# Antibody mutations against a gammaproteobacterial regulatory protein

Target sequence: MENLKHIIDSLGAAKVADLCGLSVRAVYKWRTSNSLPRTEYTGETRYSEILSQALEGSVSAEEIRHFSKPIKSGSAIIA

Starting antibody Fv: VH: QVQLVQSGAEVKKPGASVKVSCKASGYKSIINVIHWVRQAPGQGLEWIGKINIRTGKTHFNQKFEDRATLTVDRSTSTVYMELSSLRSEDTAVYYCAKATVKGDGYWGQGTTVTVSS VL: DIQMTQSPSSLSASVGDRVTITCRTSGNVYKFLAWYQQKPGKAPKLLIYNANNLADAVPSRFSGSGSGTDYTLTISSLQPEDFATYYCQHRSVTSSTFGGGTKVEIK

The predicted pose of the binder on its target:
Amino acid sequence: MENLKHIIDSLGAAKVADLCGLSVRAVYKWRTSNSLPRTEYTGETRYSEILSQALEGSVSAEEIRHFSKPIKSGSAIIA
Amino acid sequence: QVQLVQSGAEVKKPGASVKVSCKASGYKSIINVIHWVRQAPGQGLEWIGKINIRTGKTHFNQKFEDRATLTVDRSTSTVYMELSSLRSEDTAVYYCAKATVKGDGYWGQGTTVTVSS
Amino acid sequence: DIQMTQSPSSLSASVGDRVTITCRTSGNVYKFLAWYQQKPGKAPKLLIYNANNLADAVPSRFSGSGSGTDYTLTISSLQPEDFATYYCQHRSVTSSTFGGGTKVEIK
Repeated sequence: MENLKHIIDSLGAAKVADLCGLSVRAVYKWRTSNSLPRTEYTGETRYSEILSQALEGSVSAEEIRHFSKPIKSGSAIIA
Repeated sequence: QVQLVQSGAEVKKPGASVKVSCKASGYKSIINVIHWVRQAPGQGLEWIGKINIRTGKTHFNQKFEDRATLTVDRSTSTVYMELSSLRSEDTAVYYCAKATVKGDGYWGQGTTVTVSS
Repeated sequence: DIQMTQSPSSLSASVGDRVTITCRTSGNVYKFLAWYQQKPGKAPKLLIYNANNLADAVPSRFSGSGSGTDYTLTISSLQPEDFATYYCQHRSVTSSTFGGGTKVEIK
């Protein structure tokens, strides 16, 4: 039952945006796609760590990255 | 409504152990972490540690790491804090607390532990 | 571990005064900092979470600010019920630390 939509709904999109230094619109995009941006998987951003800290470790950053992987081109691609 | 109900007051001798319970009821939250905090008479708040109710994973203040144990019974939503090798300076009110994502904080009523010879 | 330096340790003030309490951290806590009010014989009451978010049912005269290692609780116009001890708290995935507290006393 853990997924990125649930986390965003629980914390609130405005709160997530503030913590991550993003617009609320960017966070709504994450919610809609149920995925984090590619920069999270290249190591350029640490959004999963910020989300895990806001949850006090209830869901780990690794768990968040795992179920938030973007899916593109109509096939599942493991990065 | 969320409630945290703690077990009753304890009187212990030095060298004994104490086990305090904290039963959580009410709304489920995505934050499934219970903190333990104590306050000696006339002193400030001191963090002991925390436990993830979902996974059982624990983290401790280094000061307590060798004497404190946190466990969870998921079937009853009850967490336990055990402190061993008690000393007189462990005399305090012990609180459990649940963090919130939406600005409501939940604290147990406190459990007074008195360590005296 | 993060160390928390809360100042002042005590202050005397009058009803209507503006009160400012600071909390300095030994490392960046990324706004994962809370403020609590505690009256004698009672559990702490959450005032501010995530540095600047007002908790439920807390009067708007309370506000929080700061980032990085420097955080402030402000009471814009002190009321009789605000004489209490105030604590900052850092929370992370692995740890938590309380500041030493600030006792606000009637002058």

The site on this regulatory protein comprises a helical surface spanning H6 to L19, another spanning I50 to L55, and a loop carrying E56, G57 and S58. The heavy chain initially sits near S10, L11, L55 and the loop, and the light chain near K15, L19, Q53, A54 and E56. Antibody residues are numbered sequentially along each chain and identified by that chain; other residues belong to the target. All structures here are computed, so every effect on binding is a prediction, not a measurement.

## Light-chain F32N, N50W and V93Y

In the starting design, light-chain F32 rests on L19, Q53 and A54, N50 on K15, and V93 on S52, Q53 and G57. The mutant ranks far lower and yields no reliable pose. Lost packing or crowding by the new rings could be responsible, but the mutations cannot be separated.

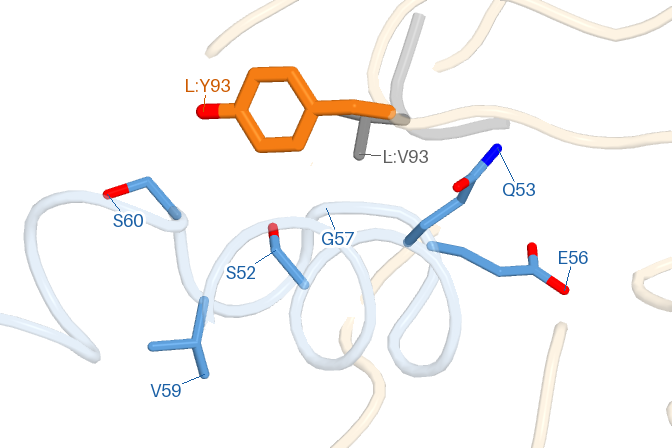
Light-chain V93Y near target S52, Q53, E56 and G57, with the old side chain gray, the new one orange and the target blue. These views use one predicted model apiece and draw its polar contacts as dashes; some don't hold up in repeat predictions, and the text doesn't count them.

## Light-chain Y30D, S92F and V93S

Light-chain Y30 only grazes R46 and S92 grazes E56, while V93 lies against S52, Q53 and G57. Predicted binding is essentially unchanged, and the starting design stays. Light-chain F92 packs against Q53, D30 and S93 make marginal contact, and heavy-chain T100 gains a backbone hydrogen bond to E56. Gains and losses may cancel.

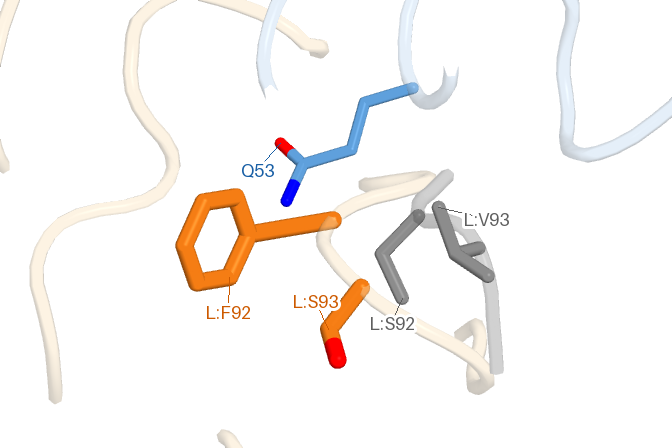
Light-chain V93S and S92F beside target Q53, with the old binder laid onto the new pose.

## Heavy-chain I30R with light-chain Y49W and N52R

Heavy-chain I30 nestles among H6, I7, S10 and L55. Light-chain Y49, in the framework, has no consistent contact, and N52 brushes D18. This combination ranks far lower, with no trustworthy pose. Arginine seems ill suited to the partly hydrophobic patch around I7 and L55, although the other mutations may contribute.

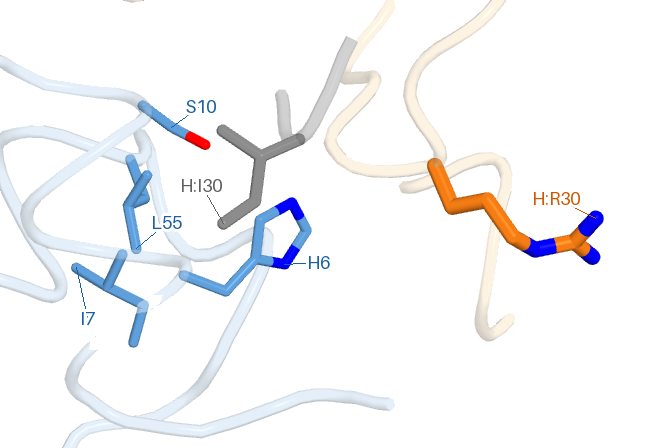
Heavy-chain I30R with target H6, I7, S10 and L55, the mutant laid onto the earlier pose.

## Light-chain N53F

Light-chain N53, in CDR-L2, makes no lasting contact with the target. With phenylalanine there, predicted binding is stronger, and the mutant becomes the running best. The ring lies across A14, K15 and D18, probably helping by covering alanine and the nonpolar stems of the charged residues. Across the interface, heavy-chain K50 trades a hydrogen bond to the E56 backbone for a salt bridge, and heavy-chain D104 now sits near the like charge of E56.

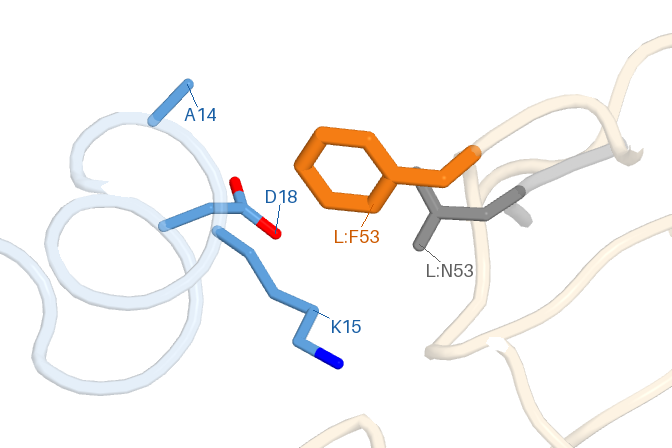
Light-chain N53F with target A14, K15 and D18.

## Light-chain R91S

Light-chain R91 forms a salt bridge with E56 and a backbone hydrogen bond to Q53. The mutant ranks lower, so arginine stays. Serine scarcely reaches either residue, and losing a positive charge may be costly while E56 has heavy-chain D104 nearby.

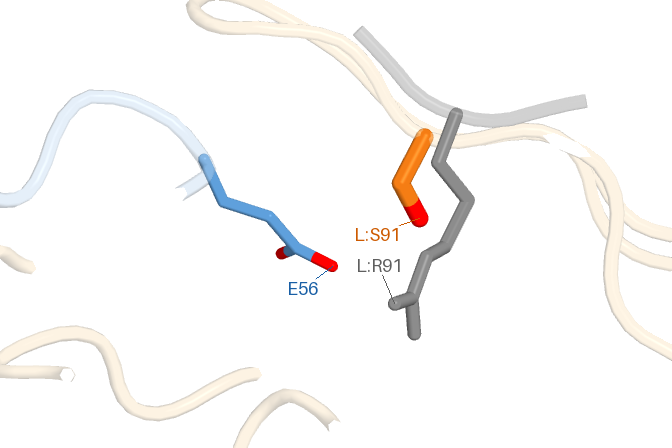
Light-chain R91S beside target E56.

## Heavy-chain A99H and V101Y with light-chain V93L

Heavy-chain A99 sits against E56, while V101 covers S10 and L11 and makes a backbone hydrogen bond to K15. Light-chain V93 meets Q53 and G57. Predicted binding is much weaker. Heavy-chain Y101 reaches L55 but loses the K15 bond, H99 hardly touches E56, and the K50 salt bridge disappears; light-chain L93 shifts to S52 and Q53. The larger side chains may together push the partners out of register.

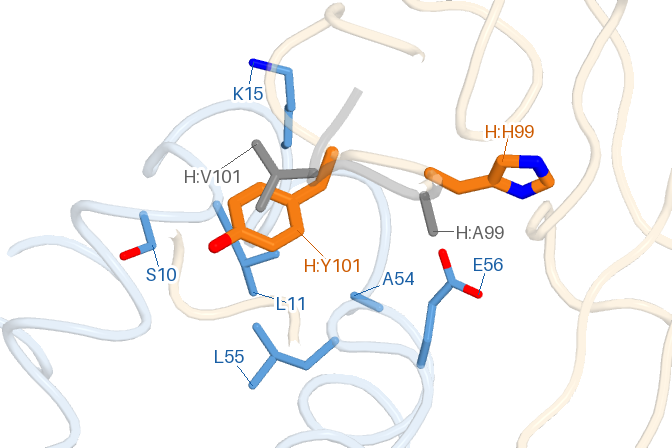
Heavy-chain V101Y and A99H with target S10, L11, K15, A54, L55 and E56.

## Heavy-chain I30V

In the running best, heavy-chain I30 contacts E2, I7, S10 and L55. Removing a single methyl group leaves the design ranking lower. Valine touches only H6 and S10, suggesting that isoleucine's extra reach is needed to meet hydrophobic I7 and L55.

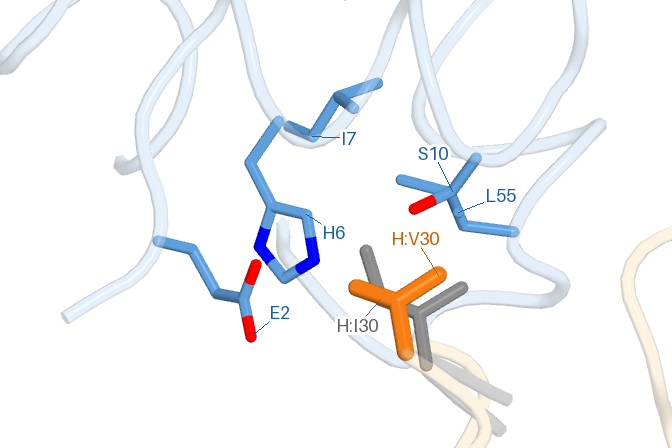
Heavy-chain I30V with target E2, H6, I7, S10 and L55.

## Heavy-chain N52D and V101P with light-chain Y30I

Heavy-chain N52 skims S58 and light-chain Y30 skims L19, while heavy-chain V101 engages S10, L11 and K15. The mutant ranks higher, and all three mutations carry forward. Heavy-chain P101 keeps valine's contacts, D52 and light-chain I30 remain peripheral, and heavy-chain K50 regains its bond to the E56 backbone. Proline may stiffen CDR-H3 in a useful shape, but the contacts single out no cause.

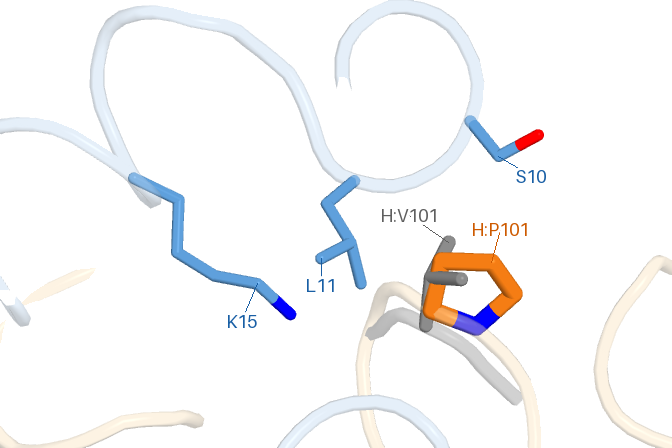
Heavy-chain V101P with target S10, L11 and K15.

## Heavy-chain D104L and G105E with light-chain R91S

Heavy-chain D104 lies near E56, G105 has no stable contact, and light-chain R91 still pairs with E56. Predicted binding is stronger, making this the running best. Neither new heavy-chain residue holds a contact, while light-chain S91 keeps the backbone bond to Q53 without the salt bridge.

R91S alone ranked lower, so context matters. Removing the repulsion from heavy-chain D104 plausibly makes arginine dispensable, with heavy-chain K50 still pairing with E56. G105E or the previously adopted mutations could also contribute.

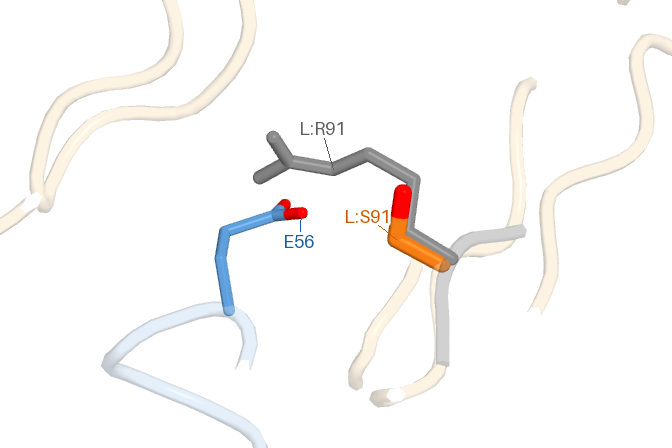
Light-chain R91S next to target E56.

## Heavy-chain D52S with light-chain F32Y and S91P

Heavy-chain D52 brushes S58, light-chain F32 fits against L19, I50, Q53 and A54, and light-chain S91 bonds to Q53 through the backbone. The design ranks far lower. Light-chain Y32 loses I50, P91 loses the Q53 bond, and heavy-chain S52 makes no steady contact. Heavy-chain CDR-H1 also gives up contacts with E56 and S58. A hydroxyl in a hydrophobic patch and a constrained backbone are both plausible causes.

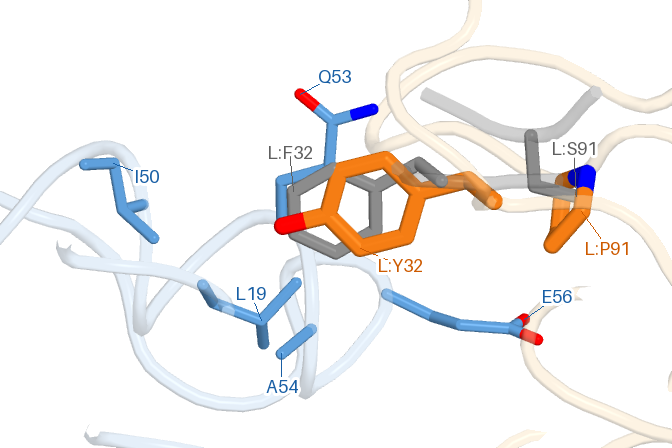
Light-chain F32Y and S91P with target L19, I50, Q53, A54 and E56.

## Heavy-chain D52K with light-chain F53Y and S91R

Heavy-chain D52 sits at the edge of S58, light-chain F53 covers A14, K15 and D18, and light-chain S91 holds Q53. Predicted binding is much weaker. Yet new polar contacts appear: heavy-chain K52 bonds to the G57 backbone, light-chain Y53 bonds to D18, and light-chain R91 again pairs with E56. These apparently fail to repay the packing lost on the helix from S10 to D18.

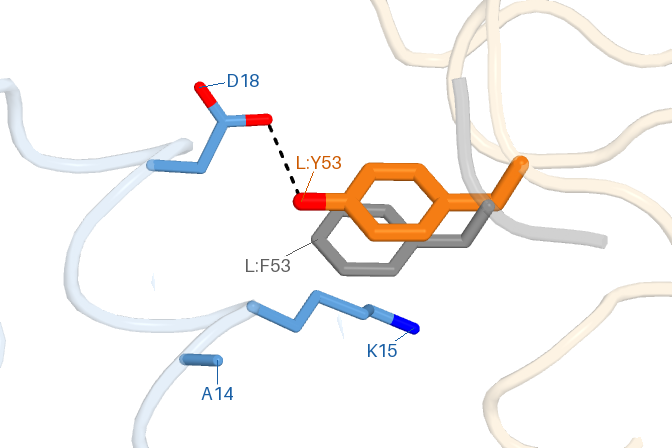
Light-chain F53Y with target A14, K15 and D18.

## Heavy-chain P101I with light-chain F32L and F53Y

Heavy-chain P101 engages S10, L11 and K15, while light-chain F32 and F53 cover the patches around L19 and A14, respectively. The mutant ranks lower. Heavy-chain I101 retains only L11, light-chain L32 loses I50, and light-chain Y53 keeps only K15. Each fits less fully, so the cost may be shared.

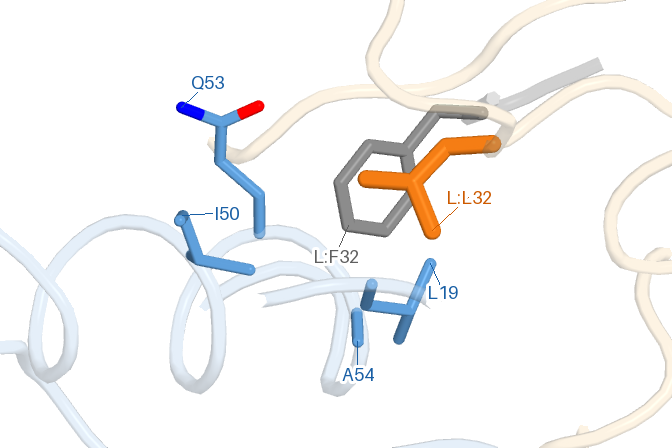
Light-chain F32L with target L19, I50, Q53 and A54.

## Light-chain S91T

Light-chain S91 contributes its backbone hydrogen bond to Q53. With threonine the design ranks about level, and serine stays. The bond survives, and new packing against E56 is perhaps offset by heavy-chain V33 and A99 losing theirs.

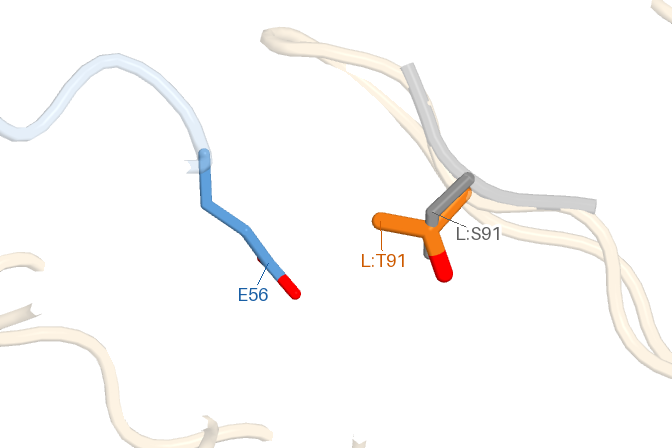
Light-chain S91T beside target E56.

## Light-chain F53L

Light-chain F53 spans A14, K15 and D18. Leucine gives weaker predicted binding. It holds no steady contact, and light-chain Y49 and N50 lose interactions with K15. Hydrophobicity alone seems insufficient here; the ring's reach and flat face probably matter.

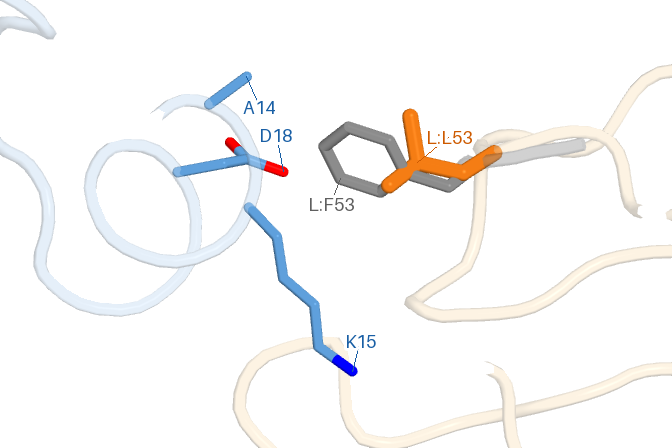
Light-chain F53L with target A14, K15 and D18.

## Light-chain F32S

Light-chain F32 bridges L19 on one helix and I50, Q53 and A54 on the other. This single mutation ranks far lower. Serine only grazes L19 and Q53, and light-chain S91 loses its Q53 bond. The ring likely fills the space between the helices and steadies neighboring contacts.

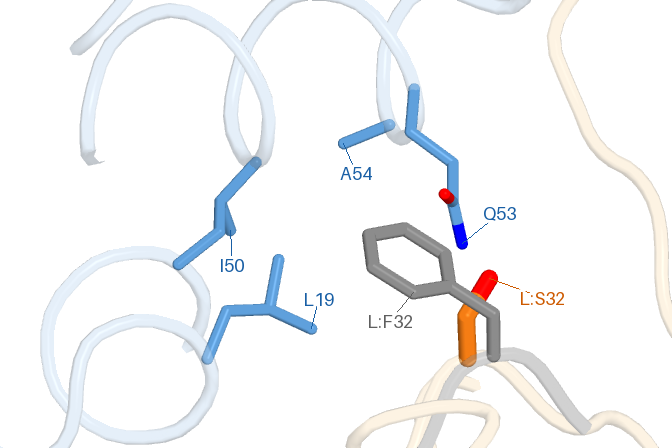
Light-chain F32S with target L19, I50, Q53 and A54.

## The final design and what the target wants

The overall best carries heavy-chain N52D, V101P, D104L and G105E with light-chain Y30I, N53F and R91S. It ranks far higher than the start, and its modeled interface is confident.

Final sequence: VH: QVQLVQSGAEVKKPGASVKVSCKASGYKSIINVIHWVRQAPGQGLEWIGKIDIRTGKTHFNQKFEDRATLTVDRSTSTVYMELSSLRSEDTAVYYCAKATPKGLEYWGQGTTVTVSS VL: DIQMTQSPSSLSASVGDRVTITCRTSGNVIKFLAWYQQKPGKAPKLLIYNANFLADAVPSRFSGSGSGTDYTLTISSLQPEDFATYYCQHSSVTSSTFGGGTKVEIK

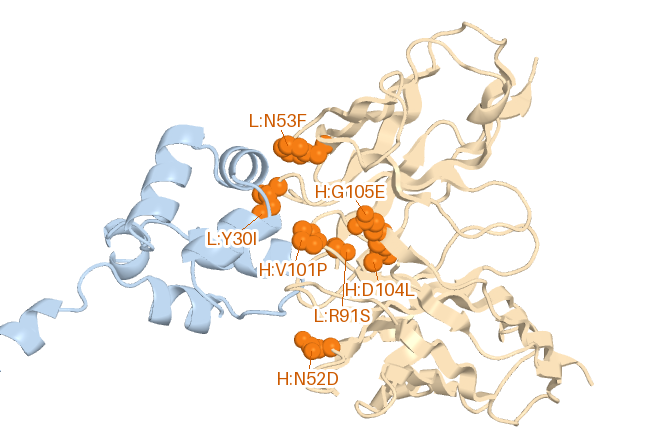
The final complex, with the target pale blue, the binder pale orange and the side chains that differ from the start as orange spheres.

The predictions favor well-fitted nonpolar side chains on the helices: phenylalanine at light-chain 32 against L19, I50 and A54, phenylalanine at light-chain 53 over A14, K15 and D18, and isoleucine at heavy-chain 30 against I7 and L55. Single mutations support each choice. Compact proline suits heavy-chain 101 over S10 and L11, though it was never tested alone.

On the polar side, the best model meets E56 with heavy-chain H35 and K50, S58 with heavy-chain N32 and R54, K15 with light-chain N50, and D18 with light-chain K31. With heavy-chain D104 replaced, serine or threonine suffices at light-chain 91, preserving the backbone bond to Q53.

The predictions argue against shrinking the nonpolar anchors. Less firmly, since these changes came in groups, they disfavor tyrosine in place of either phenylalanine, bulky residues at heavy-chain 99 and 101, an acid close to E56, and polar contacts gained at the expense of packing.